The target is the Tf2-1-like SH3-like domain-containing protein from Juglans.

Target sequence: MTAAQSRQKSYSDTRRRDLLFEGGDWVYLKVSPMKGVKRFGKKGKLSPRYVGPFQILEKVGPVAYRIALPEYFGEIHDVFHVSSLKKSFGQQEPRFVDPGSIQLRPDLTYEVVPTQILDRKEQQLRSKSIPLVMVSWGDPLAQDFSWEREVDMRKFYPYLFG

Starting binder: DSEKAFKKFKKRLLELAEEIKKEYPGSLWAAVIFMARAERMLEENSDKFSEEQMDELYSFLKDLANKVYNEMKELKKKQ

In silico complex, binder last:
Amino acid sequence: MTAAQSRQKSYSDTRRRDLLFEGGDWVYLKVSPMKGVKRFGKKGKLSPRYVGPFQILEKVGPVAYRIALPEYFGEIHDVFHVSSLKKSFGQQEPRFVDPGSIQLRPDLTYEVVPTQILDRKEQQLRSKSIPLVMVSWGDPLAQDFSWEREVDMRKFYPYLFG
Amino acid sequence: DSEKAFKKFKKRLLELAEEIKKEYPGSLWAAVIFMARAERMLEENSDKFSEEQMDELYSFLKDLANKVYNEMKELKKKQ
């Protein structure tokens, strides 16, 4: 593709992205796995996942669409901003989550629990040393790893420490 | 050849739709699951089809998934 064709196509695509979907299109919904429930409910967000695909029923605003969600999702409103939607994928890039394997909340989050401890270190913080553990959250193949305070993990998830 | 493989693949998609409708009777999840599995099948076989054939298969797939959704929605209303 020549540079002139590429620039022209890019401009045209930008204008048409304001009209991204139509009824009968299929999209994925961006969701956020969350660490734990009570300890990490607000601040424990992991990298986003995509659930779906779901059918677009109609456009309800300039950047908002109604989605056919099975009632299994409970209290979730069925209208979403385009930033929460992605077209059906031709290749497997994002981590898909089986819609039946999660309990999705109205804010598009769902809980994951830690499955194993991968590593340990001590972090020097001011005048103290704090033990940390590298935690694997949910499916190990998802590679959702984070350093967490060992004291917290022992308190909330003692099963990780034999 | 390519045209024979193309028609056979469409038949496989129709068969998958029937299997999933039996597995998830009267459930809107049938269309979601069908679309997810069918997209993976199409991606895994994409090297067997021309760009034009791929475009037609995606259109066919979308139409079939929409039919599954509507069919399950109507069955759910009668329950």
């Amino acid at each position: 593709m020549t540079a002139a064709q590429s620039r022209q196509k890019s401009y045209s695509d930008t204008r048409r992205r304001d009209l991204l979907f139509e009824g009968g299109d299929w999209v994925y919904l961006k969701v956020s796995p969350m660490k734990g429930v009570k300890r990490f409910g607000k601040k424990g967000k992991l990298s986003p996942r995509y659930v779906g695909p779901f059918q677009i029923l109609e456009k309800v605003g300039p950047v908002a669409y109604r989605i056919a969600l099975p009632e299994y999702f409970g209290e979730i409103h069925d209208v979403f901003h385009v930033s929460s939607l992605k077209k059906s994928f031709g290749q497997q890039e994002p981590r898909f989550v089986d819609p039946g394997s999660i309990q999705l909340r109205p804010d598009l989050t769902y809980e994951v629990v830690p499955t194993q401890i991968l590593d340990r270190k001590e972090q020097q913080l001011r005048s103290k040393s704090i033990p940390l553990v590298m935690v694997s959250w949910g499916d190990p193949l998802a590679q959702d790893f984070s350093w967490e305070r060992e004291v917290d993990m022992r308190k909330f998830y003692p099963y990780l420490f034999g | 050849d390519s045209e024979k493989a193309f028609k056979k693949f469409k038949k496989r998609l129709l068969e998958l739709a029937e299997e999933i409708k039996k597995e998830y009777p009267g459930s809107l999840w049938a269309a979601v699951i069908f679309m997810a599995r069918a997209e993976r099948m199409l991606e895994e076989n994409s090297d067997k089809f021309s760009e034009e054939q791929m475009d037609e298969l995606y259109s066919f797939l979308k139409d079939l998934a929409n039919k599954v959704y509507n069919e399950m929605k109507e069955l759910k209303k009668k329950q």

All structures and binding outcomes here are computed predictions, with no experiment behind them.

## Round 1

V32G/Y58K/N66S is expected to hurt. In the starting binder, our first template, V32 on helix 2 rests against target G52 and F54. On helix 3, N66 hydrogen-bonds to target W26, Q55 and the G24 backbone, while Y58 only grazes target F89. The variant cannot be placed reliably. Shortening two contacting side chains may be responsible, but the swaps cannot be separated.

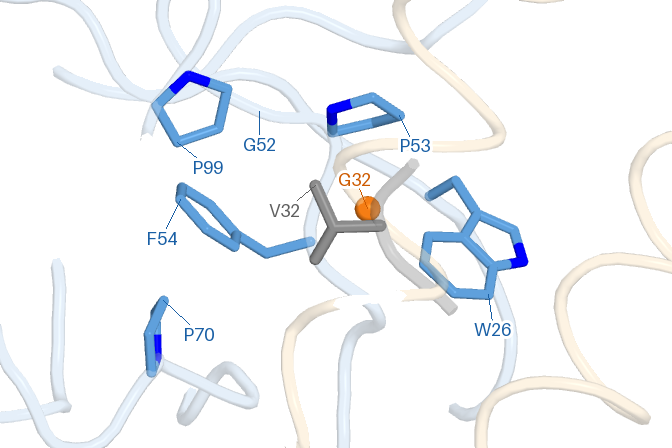
V32G near target G52 and F54, with the old side chain gray, the new one orange and target residues blue. Here and below, any dashes link polar atoms that lie close in one sampled model; the text follows the consensus of the predictions, so the two can differ.

## Round 2

E43S/Y69L gives a poorer predicted binder, with no dependable pose. The binder's E43 has no steady partner, whereas its Y69, on helix 3, lies against target Q55, L57 and A68. Leucine keeps the hydrophobicity but lacks the broad ring, making it the likelier suspect.

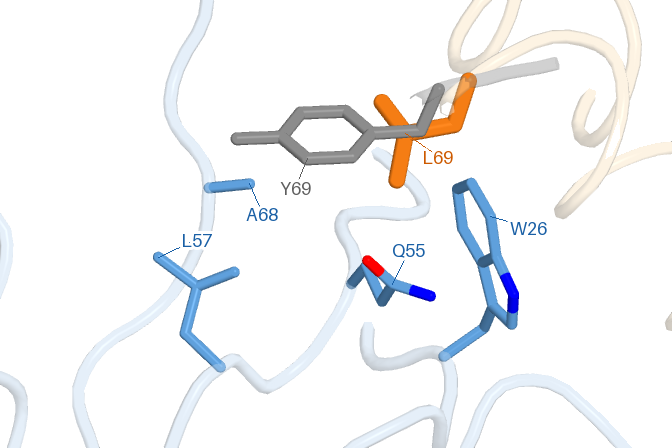
Y69L beside target Q55, L57 and A68.

## Round 3

For W29K/E43N/N66T, the predicted effect is negative. The template's W29, early in helix 2, covers target P70, Y72, F73 and P99. Lysine offers less nonpolar surface to those rings, and threonine may not reach N66's hydrogen-bond partners. Either could explain why no convincing complex emerges.

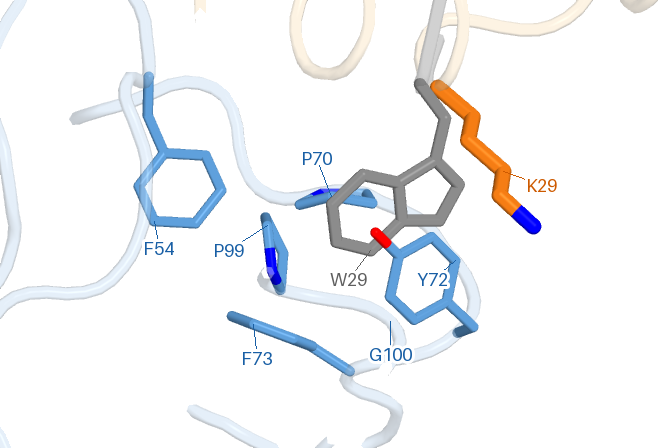
W29K among target P70, Y72, F73 and P99.

## Round 4

A31E/E43A/Y58F is predicted to be deleterious, and the binder's placement becomes uncertain. Its A31 sits against target W26, where a longer, charged glutamate plausibly fits badly. The other two swaps alter residues that make little or no contact.

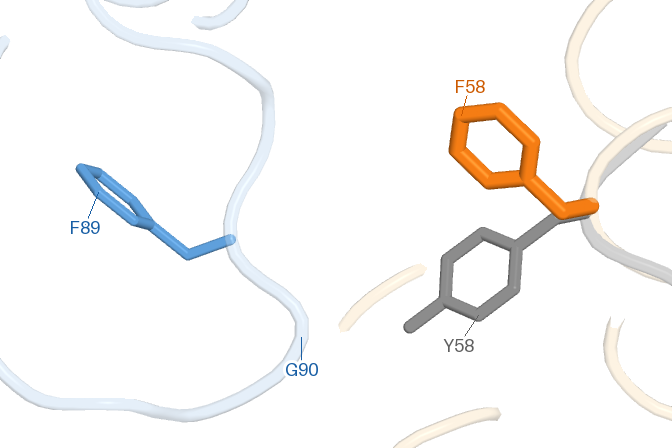
Y58F near target F89 and G90, with the variant laid onto the template's pose.

## Round 5

W29A/A31G/V32G is expected to hurt. Together these swaps strip helix 2 of side chains that meet target W26, F54, P70 and their neighbours, and no reliable pose remains. Two glycines in a row may also loosen the helix.

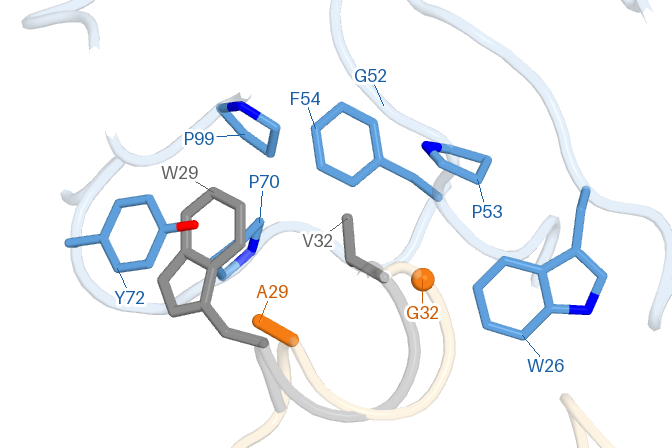
W29A and V32G facing target W26, F54, P70 and P99.

## Round 6

The predicted effect of E39R/K76R is negative. The template's E39, on helix 2, hydrogen-bonds to target Y28 and S88, and its K76, on helix 3, forms a salt bridge with target E71. Arginine preserves the charge at 76 but reverses it at 39, replacing an acceptor with a donor. That is the likelier reason the docking turns uncertain.

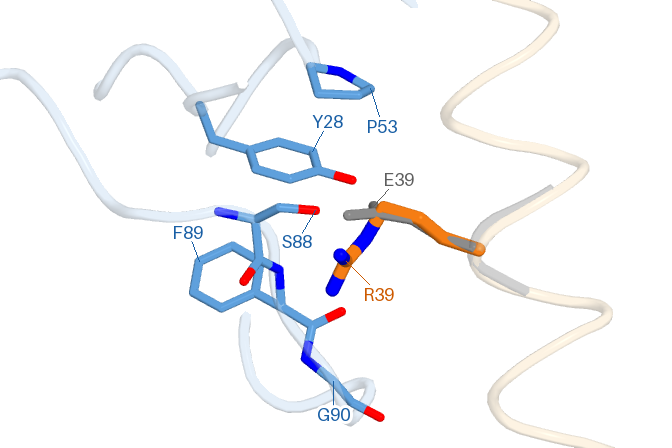
E39R near target Y28 and S88, with the variant laid onto the template's pose.

## Round 7

V32I/K62E/Y69F makes a poorer predicted binder, again without a trustworthy pose. The template's K62, on helix 3, lies against target G24 and W26 and pairs with target D25. Glutamate would turn that attraction into repulsion, though the extra bulk at 32 or the missing hydroxyl at 69 could also contribute.

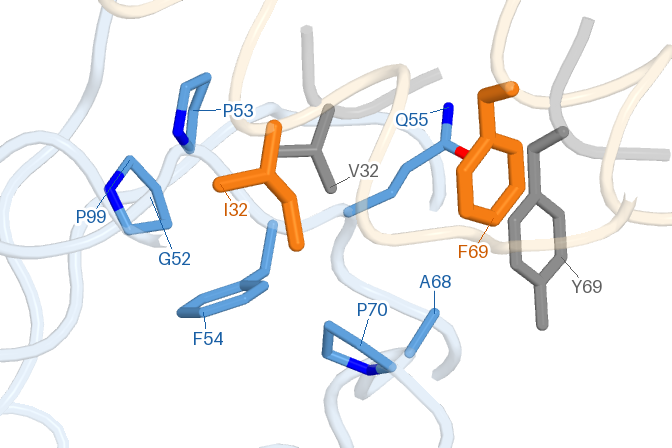
V32I and Y69F with target G52, F54, Q55 and A68.

## Round 8

E43Q/Y58K/N66S is predicted to be beneficial and becomes the template. Binder K58 now packs against target F89, as do binder M35 and L61. Lysine can do this because the stem beneath its charge is hydrocarbon. S66 gives up the asparagine's hydrogen bonds, binder E39 loses its bond to target S88, binder Y69 leaves target Q55, and Q43 has no steady partner.

The packing around F89 seems to outweigh these losses. Round 1 shared two of these swaps, so the difference lies in keeping V32, adding Q43, or both.

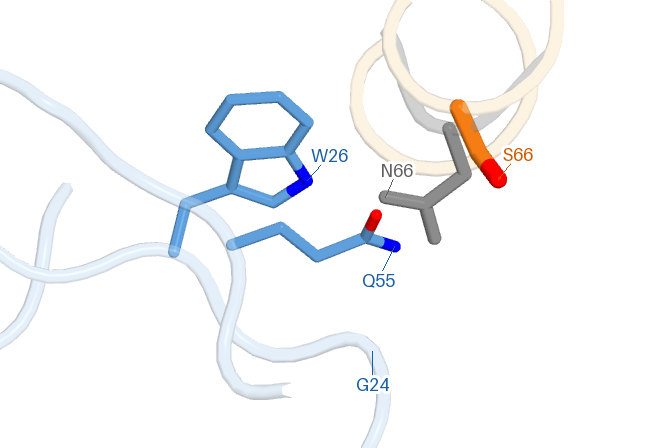
N66S beside target G24, W26 and Q55.

## Round 9

K58W/L61Y/K62L is expected to hurt greatly. All three helix 3 positions touch target F89 in the template, and K62 also holds the salt bridge to target D25. The variant has no credible pose, perhaps because two large rings crowd F89 while leucine removes the charge pair.

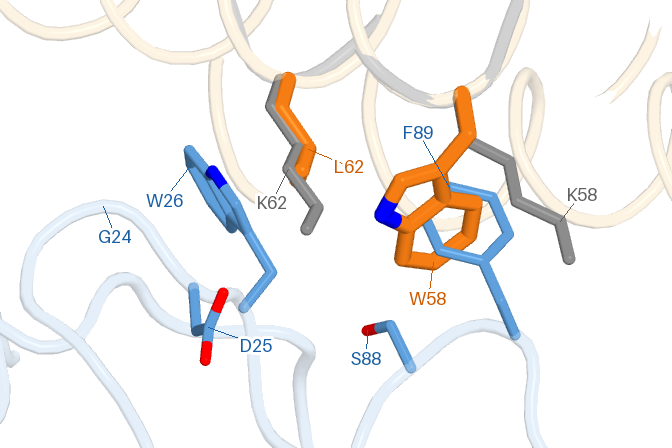
K62L and K58W near target D25, W26 and F89, with the variant laid onto the template's pose.

## Round 10

L28V yields a poorer predicted binder. From the loop before helix 2, the binder's leucine packs against target P70, which the shorter valine only brushes. This lone swap suggests that reach matters here as well as hydrophobicity.

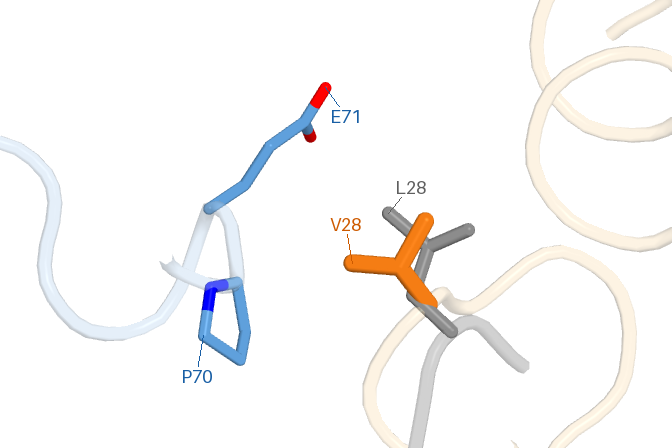
L28V next to target P70 and E71.

## Round 11

A36F is predicted to be strongly beneficial and is carried forward. The alanine on helix 2 hardly reaches target G52 and P53, but phenylalanine packs against target Y28, G52, F96, V97, D98 and P99. Binder V32 and I33 also gain target P99, and I33 reaches target G100, while binder W29 loses target F73 and V32 loses P53. The ring appears to fill an underused, largely nonpolar site.

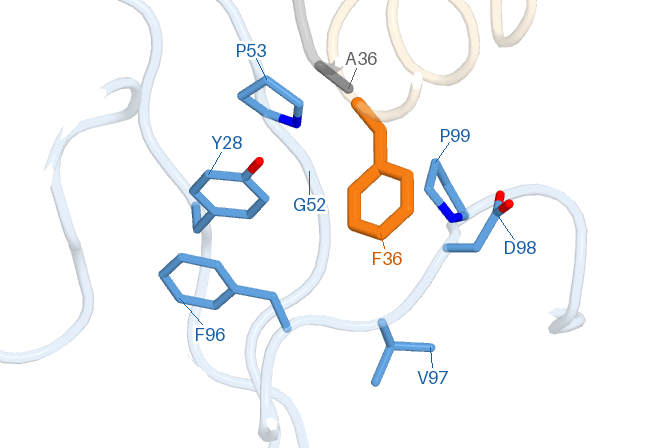
A36F among target Y28, G52 and F96 through P99.

## Round 12

For G26F/V32W, the predicted effect is strongly negative. The binder's loop residue G26 has no steady contact, but its V32 is already surrounded by target G52, F54, P70 and P99. Tryptophan probably overfills that space, and losing glycine may strain the loop. The complex can no longer be modelled with confidence.

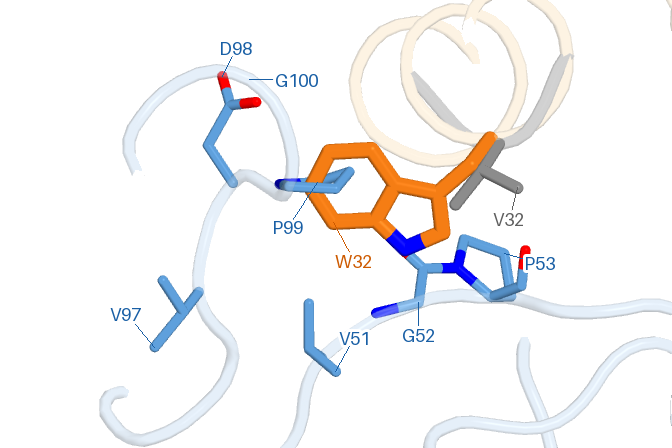
V32W near target G52, P53 and P99, with the variant laid onto the template's pose.

## Round 13

F36Y/K58H is a much poorer predicted binder, with no well-defined placement. Tyrosine adds a hydroxyl to the ring nestled among target Y28, F96 and V97, where it may lack room or a partner. Histidine replaces the flexible stem lying on target F89. Neither swap is tested alone.

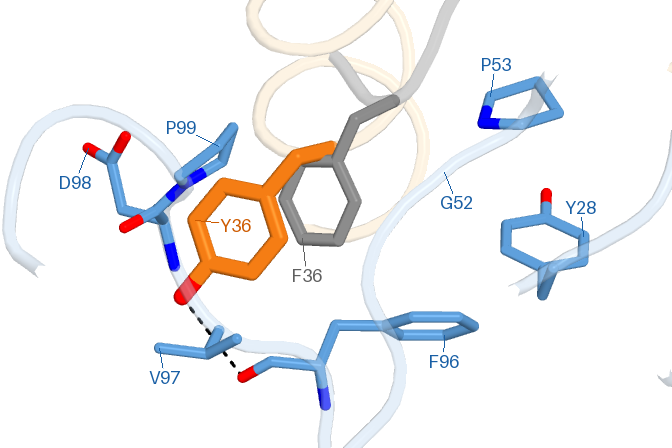
F36Y with target Y28, F96, V97 and P99.

## Round 14

V32L/F36A/S66N is expected to hurt substantially, and leaves the pose unresolved. Reversing round 11's swap at 36 probably explains much of this. Evidently a larger residue at 32 and the original asparagine at 66 do not, together, make up for the missing ring.

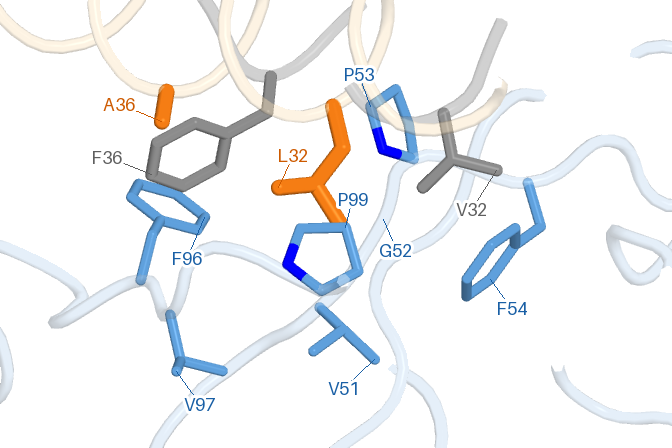
V32L and F36A facing target G52, F54, F96 and P99.

## Round 15

S27I/L28Q/I33T is predicted to be deleterious, although the binder still docks. In the template, S27 skims target E71, L28 meets target P70, and I33 covers target P99 and G100. None of the replacements keeps a steady contact, and binder W29 and V32 lose partners too. Binder F36 gains target P53 and binder R40 hydrogen-bonds to target Y28, but this seems too little to offset the lost nonpolar packing.

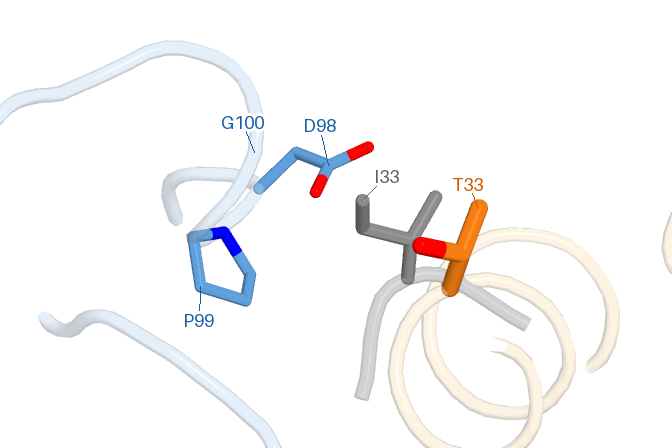
I33T beside target D98, P99 and G100.

## Round 16

W29K/V32G is expected to help and becomes the template. Binder K29 keeps target P70 and P99 and trades target F54 for Y72, while G32 retains only glancing contacts. Binder A31 gains target W26, F36 gains P53, and E39 gains Q92. Meanwhile binder I33 and F36 release target P99, and binder R37 loses a salt bridge to target D98.

Both swaps appeared in losing variants in rounds 1, 3 or 5, with different companions and before F36. Perhaps that ring now anchors helix 2 well enough for smaller neighbours to let it resettle, though the contacts alone do not explain the gain.

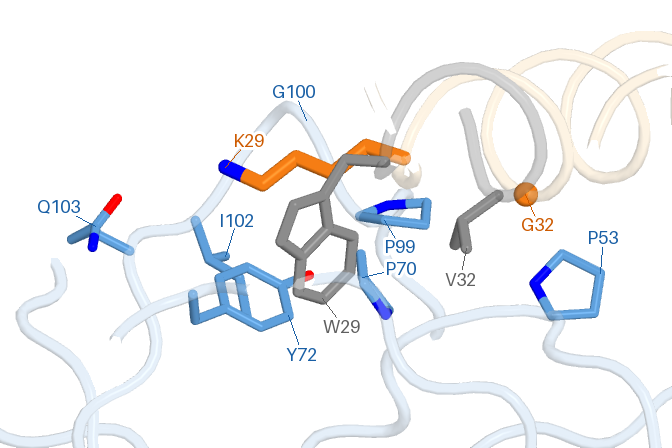
W29K and V32G near target P53, P70, Y72 and P99.

## Round 17

The predicted effect of E39Q is strongly negative. The template's E39 hydrogen-bonds to target Y28, Q92 and the F89 backbone, and also rests against target S88. Glutamine has nearly the same shape but loses the charge and exchanges an accepting oxygen for a donating amide group. With this change alone no reliable pose is found, suggesting that the network needs the carboxylate.

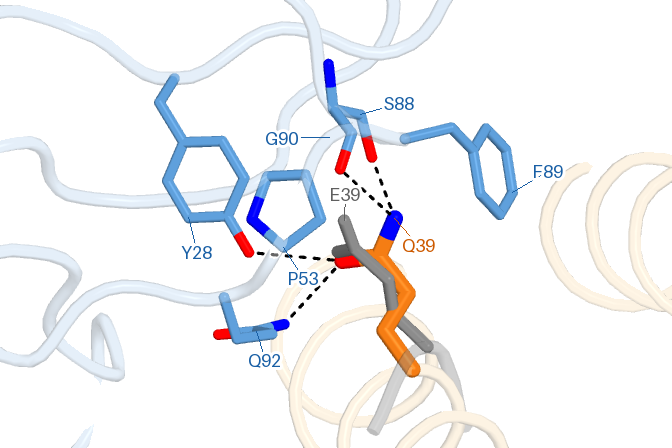
E39Q among target Y28, S88, F89 and Q92.

## What the target wants

The best design comes from round 16. It carries W29K/V32G/A36F/E43Q/Y58K/N66S, has a confidently modelled interface and is a far better predicted binder than the start.

Final binder: DSEKAFKKFKKRLLELAEEIKKEYPGSLKAAGIFMFRAERMLQENSDKFSEEQMDELKSFLKDLASKVYNEMKELKKKQ

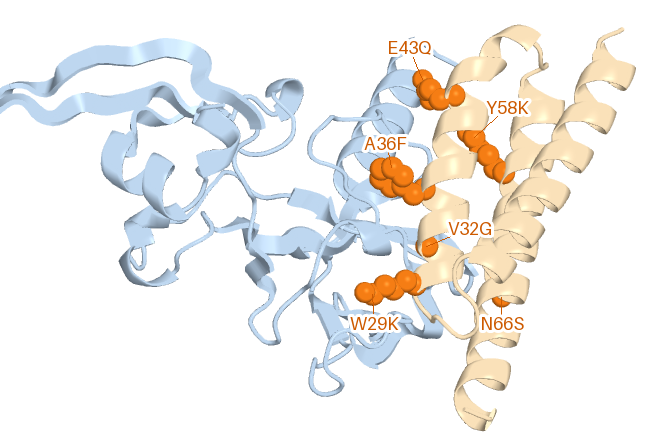
The final complex, with the target pale blue, the binder pale orange and side chains that differ from the start as orange spheres.

The predictions most clearly favor two residues on binder helix 2: phenylalanine at 36, against target Y28, P53, F96 and V97, and glutamate at 39, hydrogen-bonding to target Y28, Q92 and the F89 backbone. Single swaps also support leucine over valine at binder position 28, where it reaches target P70.

Other preferences are inferred from combined swaps and modelled contacts. Binder M35, L42, K58, L61 and K62 surround target F89 with hydrocarbon, and the small A31 and A65 lie against target W26. Binder I33 meets target G100, and Y69 meets target A68. Positive charges at binder positions 62 and 76 complement target D25 and E71. Lysine at 29 with glycine at 32 is favored as a pair, tested only with F36 present.

The predictions argue against removing the charge at 39, shrinking 36 or shortening 28. More tentatively, they disfavor a hydroxyl on the ring at 36, bulk at 32, large rings at 58 and 61, acids at 31 and 62, and polar residues at 28 and 33.